# Fitting a helical minibinder to a thioesterase surface

A binder that lies across exposed leucines and a proline, with acidic side chains close by, has to cover the nonpolar atoms while leaving the charges either paired or in water. That was the problem posed by this site on a thioesterase from Pseudomonadota. Every structure described here, and every conclusion about binding, came from computation rather than measurement.

Target sequence: MAAEVFIQRFLVAPGDIDELGHVNNIVYLRYAQEMAIAHWRSRALPEMVDAYVWVVTRHEVDYRAQLELGDEVEVRTWVDEAPRGPSWIRFVEVYKAGADKPSAQIKSNWVLLDAQTRRMKRVPPEMAARFMIDQNAG

Starting binder, 73 residues: SVEEEIVSKLREKGASEKFLKYVRKKLNKILKYYKRHSKSPEEAEEKLREEYEWLYNLFYRIYKALEAREAAQ

Folding the sequences together gives this model.
């Protein structure tokens, strides 16, 4: 079993650019959070989306290169091999389209909560499995 | 065109031809993206026009920031 890599592509928005002509550093965190939410909604069952919420407790960001107005980006995200109790590590890489190396690398810790009580919940194995690809049955 | 309108306004504000070349390059990259994601060139230009105020104000702020750095040298 390997983690599914979820990918989105888009143009850098003018609103994300600072007066130096580069993507503002905090925008990369917004990309990471939007990717996490999109990936969750793409794989979670409707009842899981209703029953649970994810909150981030930590972001670690390595800024490798700048992104500029007019750049197309490819953002890739996947989860760590296994959750640990209610916690699950997520990786996000932001690429300028066509680049061999990411412009930014983000590692985030997410915690699963019951949507109504807001208490921490262990990540169910059946939920975790939905974010993996079965390369074969064996 | 949105490109010519933005370039004209920035030139009137004193932006150098070097800066205007940068502006044209960026607008052309954006328009190229819209052309790939639109059913016609007219639709792509309209998408760019919807962002006119954001783009002009952004380029103006970049221009003024560059101007301020040069004045402080």
């Amino acid at each position: 079993m390997a983690a599914e890599v979820f990918i989105q592509r888009f143009l850098v928005a003018p609103g994300d650019i600072d007066e130096l002509g580069h993507v503002n550093n905090i925008v990369y965190l917004r990309y990471a959070q939007e990717m996490a939410i999109a990936h969750w909604r793409s794989r979670a069952l409707p009842e899981m989306v209703d029953a649970y919420v994810w909150v981030v407790t930590r972001h670690e960001v390595d800024y490798r290169a700048q992104l500029e107005l007019g750049d197309e980006v490819e953002v890739r995200t996947w989860v760590d091999e296994a959750p640990r109790g209610p916690s699950w590590i997520r990786f996000v890489e932001v690429y300028k389209a066509g680049a061999d190396k990411p412009s930014a690398q983000i590692k985030s810790n997410w915690v699963l909560l019951d949507a109504q009580t807001r208490r921490m919940k262990r990540v169910p194995p059946e939920m975790a499995a939905r974010f993996m690809i079965d390369q074969n049955a064996g | 065109s949105v490109e010519e309108e933005i370039v004209s306004k920035l030139r009137e504000k004193g932006a150098s031809e070097k800066f205007l070349k940068y502006v044209r390059k960026k607008l052309n990259k954006i328009l190229k993206y819209y052309k790939r994601h639109s059913k016609s060139p007219e639709e792509a230009e309209e998408k760019l026009r919807e962002e006119y105020e954001w783009l002009y104000n952004l380029f103006y702020r970049i221009y003024k920031a560059l101007e301020a750095r040069e004045a402080a040298q």

In the starting model, helix 2 of the binder lay against the target's L11 and its stretch from E68 to E72. Helix 3 covered the target's P14, G15 and the loop from I17 to G21, and both helices touched the target's L69. A script chose the mutations, all in the binder, and each trial was built on and compared with the best design so far.

## Contacts along helices 2 and 3

In silico, the L58F and A65N mutations of trial 1 lowered affinity. In helix 3, L58 had rested against the target's P14, I17 and L69, and A65 against its E19. The variant could not be placed reliably on the target. Either larger side chain may have crowded the interface.

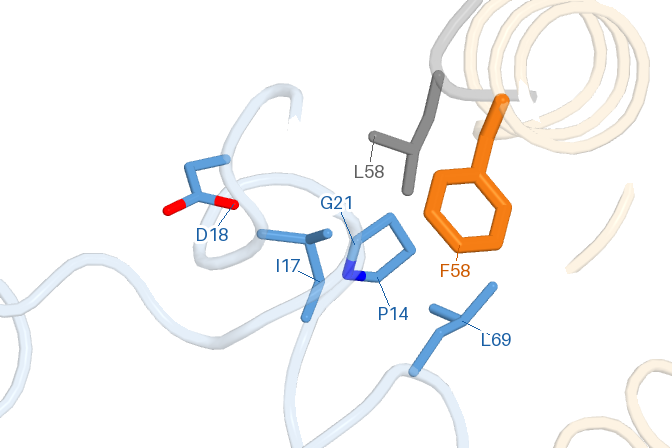
L58F near target P14, I17 and L69, with the old side chain in gray, the new one in orange and target residues in blue. Each close-up shows one of several predicted models, with close polar atoms joined by dashes; the text follows the consensus of the predictions, so the two can differ.

Trial 2 introduced R36K and E51R, and predicted binding worsened greatly. R36 in helix 2 had formed a salt bridge with target E72, while E51 in helix 3 had touched target P14. No dependable complex emerged. Lysine kept the charge but lacked arginine's broad hydrogen-bonding group, although the charge reversal at 51 could equally have been responsible.

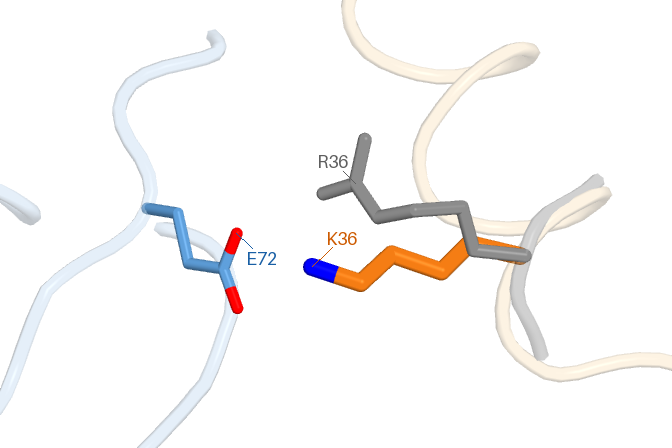
R36K beside target E72.

Trial 3 combined Y33F with R69L, and the predicted outcome was a loss of affinity. Y33 in helix 2 had lain against target L11 and E72, whereas the binder's R69 in helix 3 had only grazed target L20. The new binding mode was uncertain. The tyrosine hydroxyl may have suited the acidic neighbor, but its removal was not tested alone.

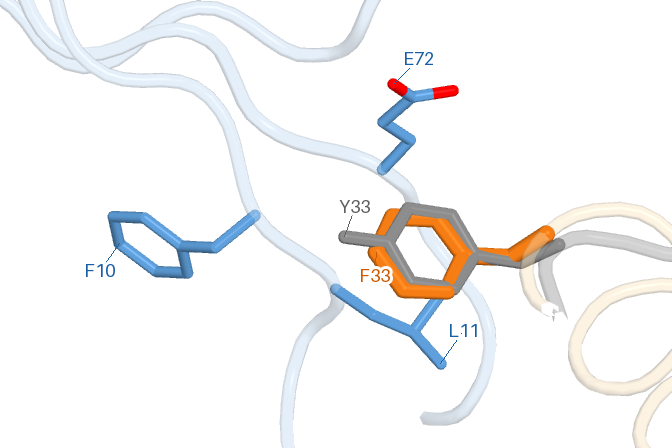
Y33F with target F10, L11 and E72.

For the K26F and R69K variant of trial 4, expected binding was far weaker than that of the best design so far. K26 in helix 2 had paired with target E68, lain against target L69 and hydrogen-bonded to its backbone. No trustworthy pose remained. Phenylalanine's inability to make either polar interaction seemed a likelier cause than the conservative mutation at 69.

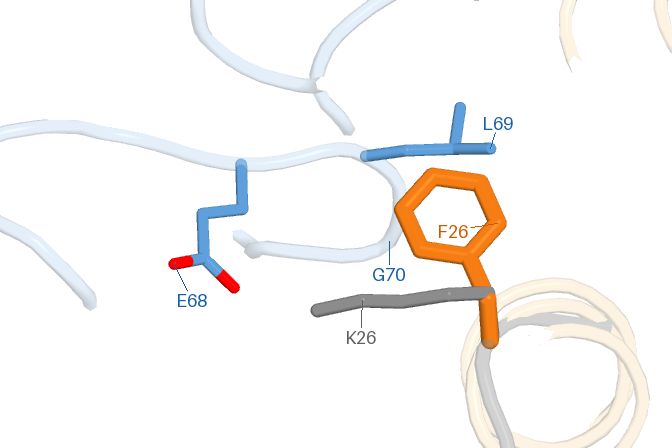
K26F laid onto the earlier design's pose, near target E68, L69 and G70.

In trial 5, R61Y and A65Q sharply lowered modelled affinity. In helix 3, R61 had brushed target I17 and E19, and A65 had sat against E19. The variant's placement was unresolved. Losing a positive charge near the acidic loop, or adding bulk at 65, could have explained the result.

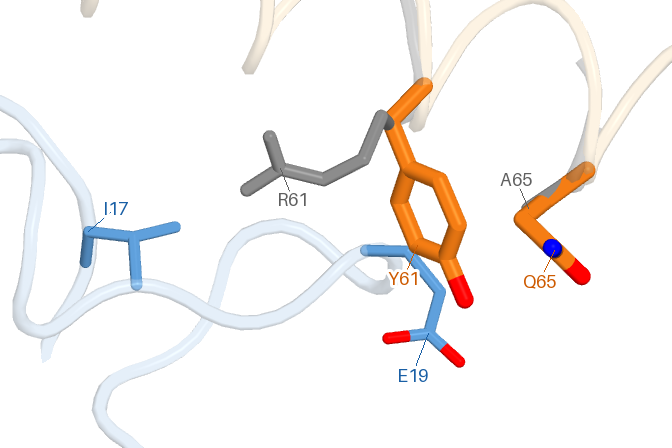
R61Y and A65Q laid onto the earlier design's pose, beside target I17 and E19.

Trial 6 tested Y33R alone, and predicted binding became much worse. No credible complex was found, even though arginine might in principle have paired with target E72. The tyrosine ring had also covered target L11, a job for which a flexible, charged side chain was probably ill suited.

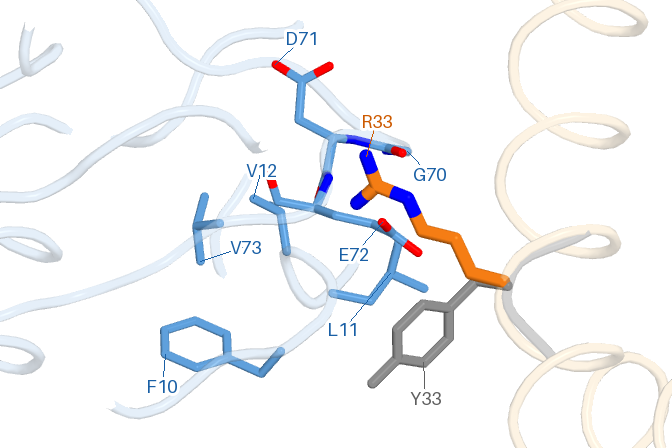
Y33R laid onto the earlier design's pose, near target F10, L11, D71 and E72.

Trial 7 paired K26P with R36Y, for a large predicted loss of affinity. The mutations removed the binder's charged partners for target E68 and E72, and the model found no convincing pose. Proline, which lacks a backbone NH, may also have distorted helix 2.

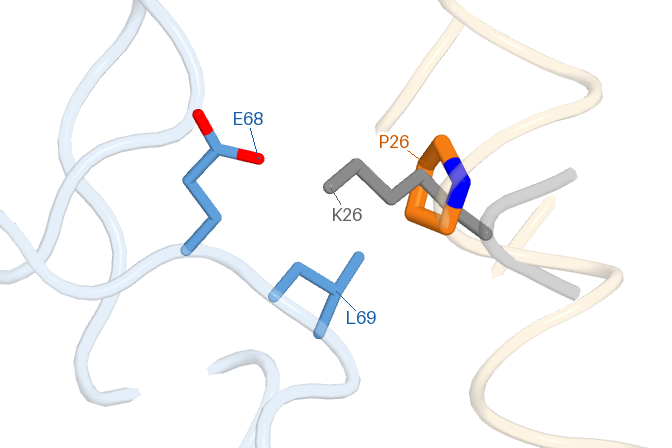
K26P beside target E68 and L69.

For trial 8, with F59L and R61K, expected binding was stronger than that of the best design so far. In helix 3, F59 had pressed against target L69, which the leucine only grazed. K61 kept a light contact with target E19 but lost arginine's with I17. These thinner contacts did not explain the gain, and both mutations were carried forward.

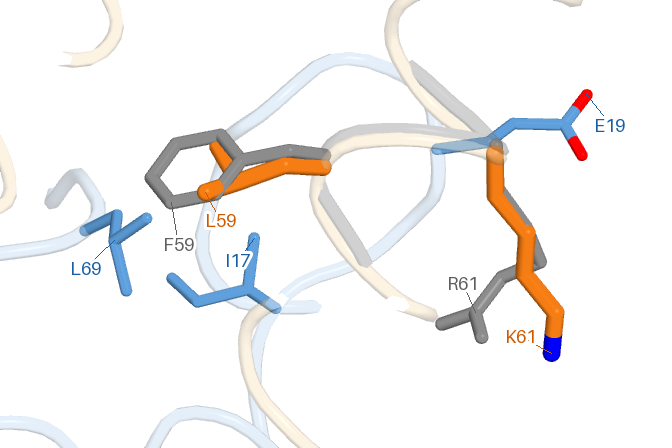
F59L and R61K with target I17, E19 and L69.

## Around the target's L11 and P14

In silico, Y34F and L58A raised affinity in trial 9. Position 34 in helix 2 touched target L11 with either ring. A58 kept the contact with target P14 but gave up I17 and L69. Meanwhile, the binder's L59 settled against target L69, and its K61 gained a hydrogen bond to the backbone of target I17 and a contact with D18. The smaller residue may have let helix 3 seat better, though neither mutation was isolated. Both were retained.

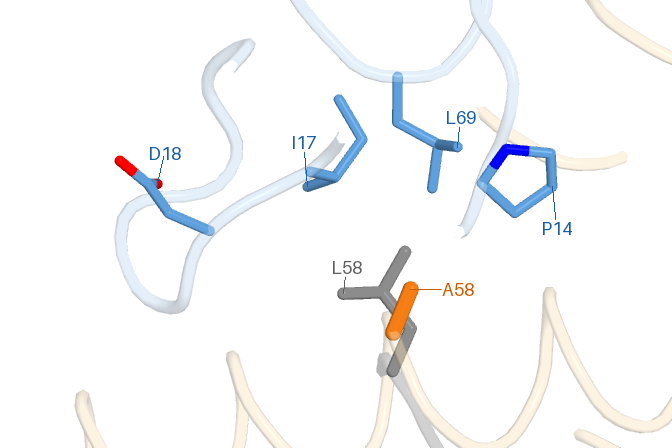
L58A with target P14, I17, D18 and L69.

Trial 10 introduced I30Y, and predicted binding held. I30 in helix 2 had touched target L11, L69 and G70. Tyrosine kept these, reached P14 and hydrogen-bonded to the backbone of target V12 and G70. However, the binder's K29 lost its salt bridge to target D71 and its proximity to the like-charged target K96, and F34 left target L11. Gains and losses apparently cancelled, and I30 stayed.

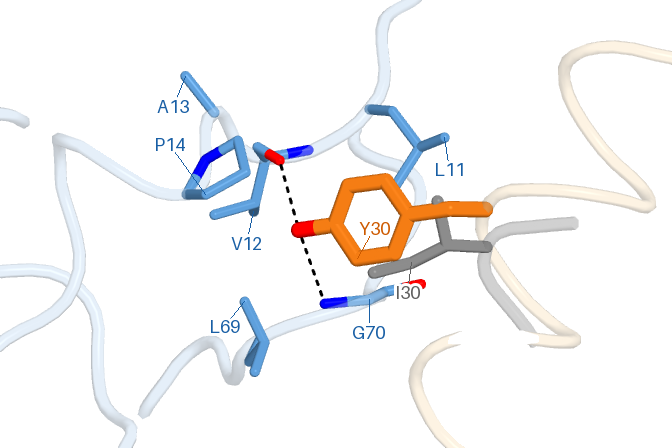
I30Y among target L11, V12, P14, L69 and G70.

Trial 11 made W54E, and the predicted outcome was a gain of affinity. The tryptophan in helix 3 had covered target P14 and G15, while glutamate touched only P14. The contacts offered no clear reason for the gain, though a smaller, water-compatible side chain may have suited this spot better. E54 was carried forward.

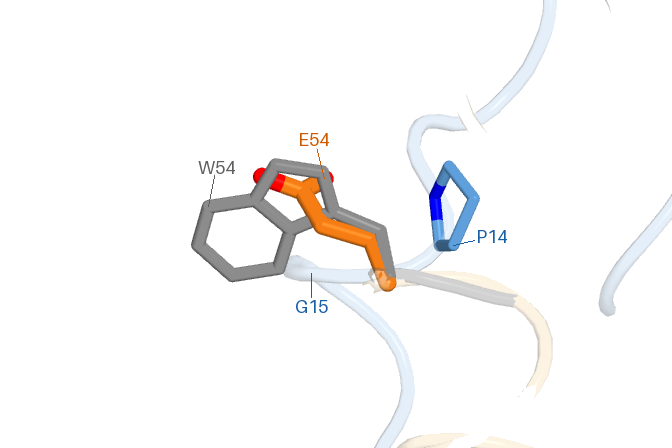
W54E beside target P14 and G15.

## The periphery and the central contacts

With K35E and E67I in trial 12, expected binding was on par with the best design so far. Neither position 35 in helix 2 nor 67 in helix 3 made lasting contact with the target, before or after, which probably explained the indifference. Neither mutation was kept.

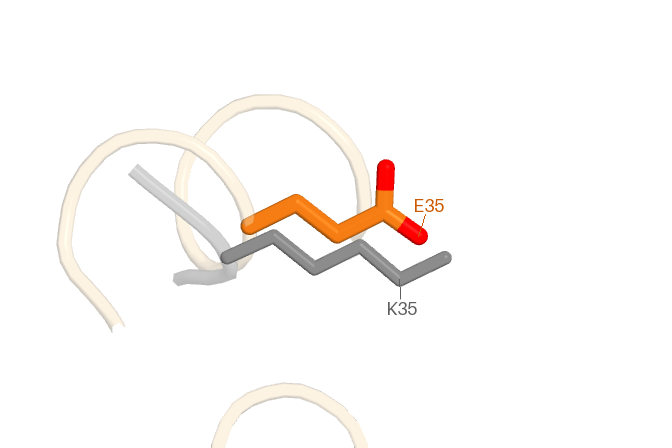
K35E, with no target residue close enough to be drawn.

In trial 13, Y33W and A58F greatly lowered modelled affinity. The mutations put larger rings where Y33 had met target L11 and E72 and where A58 had met target P14. The variant had no reliable pose. Crowding was plausible at either position, and phenylalanine at 58 had also accompanied the loss in trial 1.

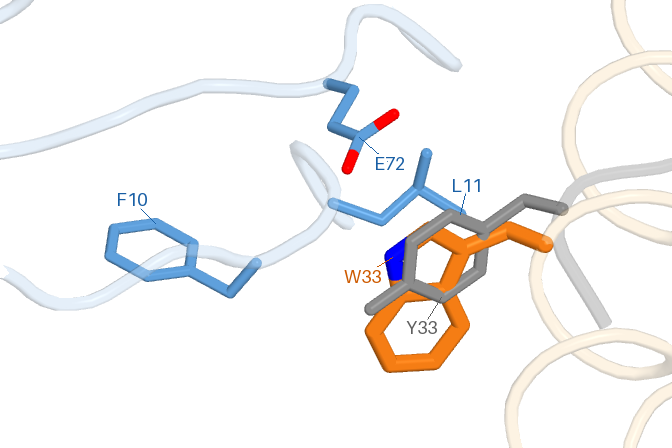
Y33W with target F10, L11 and E72.

Trial 14 tested I30V, and predicted binding was essentially unchanged. The shorter valine only skimmed target L11 and G70 and no longer reached L69. The binder's K26 lost its backbone hydrogen bond to target L69, while L55 gained contact with that leucine, perhaps compensating. Isoleucine was retained, although the position had now tolerated both a larger and a smaller residue.

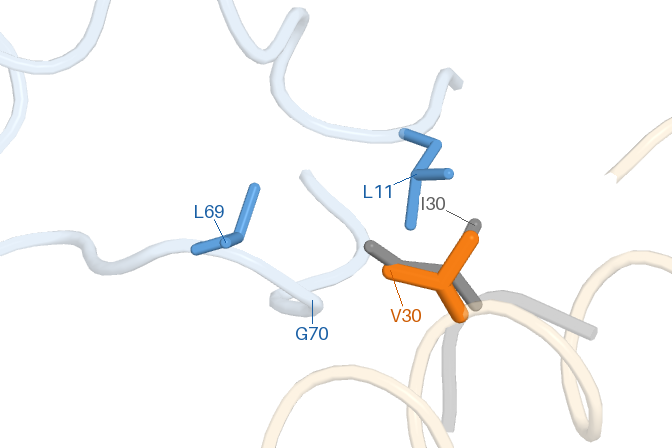
I30V with target L11, L69 and G70.

Trial 15 made A65I, with a large predicted loss of affinity. Isoleucine still touched target E19, as alanine had, but the binder's I62 lost its own contact with E19. The branched side chain may have propped this end of helix 3 away from the loop. Limited room would also fit the losses with asparagine and glutamine here, though those came with other mutations.

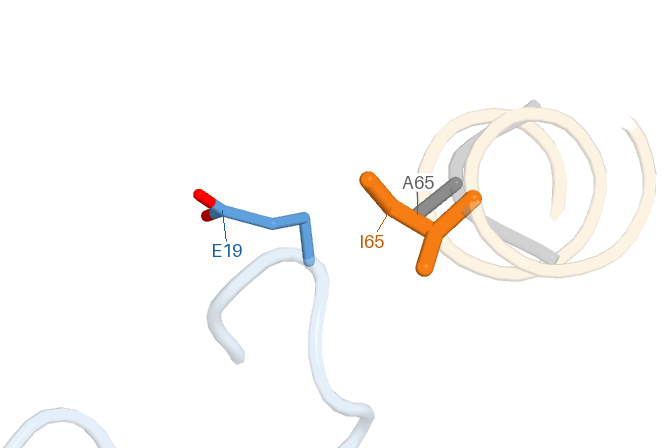
A65I against target E19.

For the H37N and A58Y variant of trial 16, expected binding was far weaker than that of the best design so far. H37 in helix 2 had made only glancing contact with target E72, and A58 had sat against target P14. The complex could not be modelled with confidence. A ring at 58 was again the likelier cause, but H37N could not be excluded.

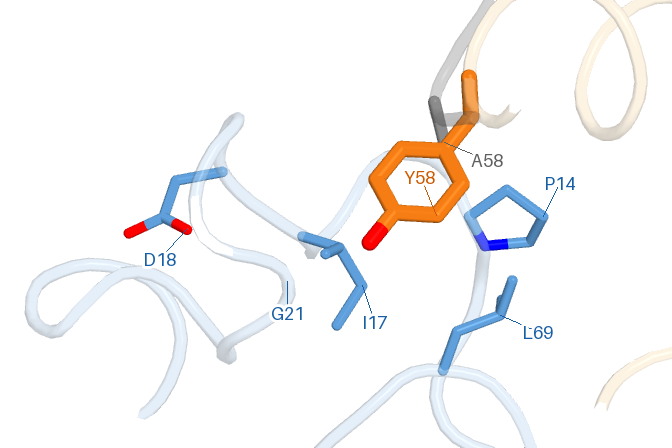
A58Y with target P14, I17, D18, G21 and L69.

In silico, Y52F left affinity about the same in trial 17. This helix 3 position had no persistent target contact with either ring, so the hydroxyl probably contributed little to binding. Y52 stayed.

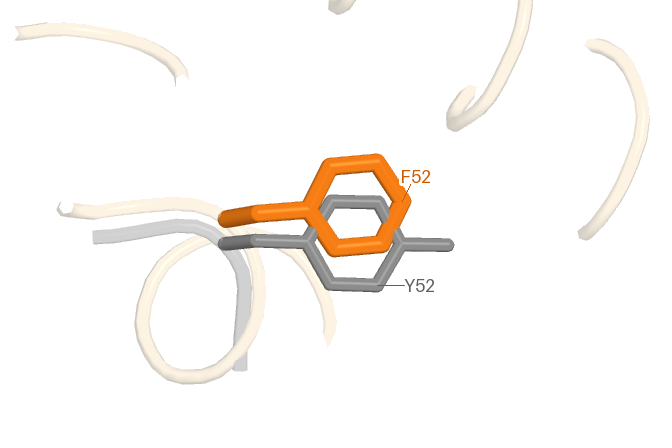
Y52F, with no target residue near enough to be drawn.

## What the target wants from a binder

The best design overall came from trial 11 and carried Y34F, W54E, L58A, F59L and R61K. Its interface was modelled with confidence, and its predicted binding was far better than the starting design's.

Final binder: SVEEEIVSKLREKGASEKFLKYVRKKLNKILKYFKRHSKSPEEAEEKLREEYEELYNALYKIYKALEAREAAQ

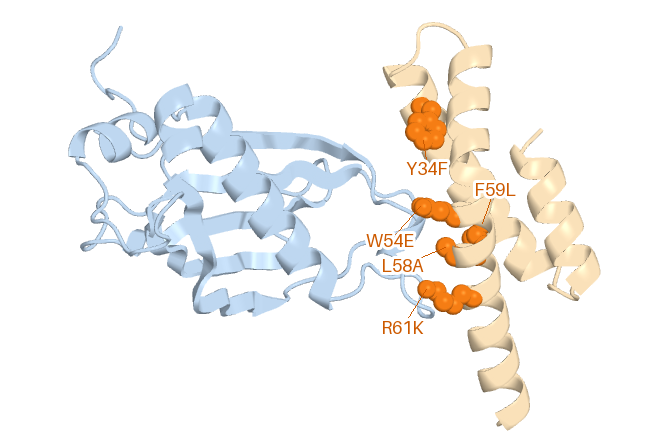
The final complex, with the target in pale blue, the binder in pale orange and side chains that differ from the start as orange spheres.

On helix 2, the predictions favored keeping K26, K29 and R36 opposite the target's E68, D71 and E72, although none of these salt bridges was tested by a single mutation. They favored tyrosine at 33, spanning target L11 and E72, with nonpolar support from F34 and a more forgiving position 30.

On helix 3, they favored modest side chains: E54, L55 and A58 around target P14, L59 against target L69, and K61, I62 and A65 along the loop from I17 to G21. They weighed against arginine at 33 and isoleucine at 65 and, less directly, against aromatic rings at 58 and removing the positive charges at 26 and 36. Added contacts did not ensure better predicted binding, and on helix 3 this surface generally favored a close fit over extra bulk.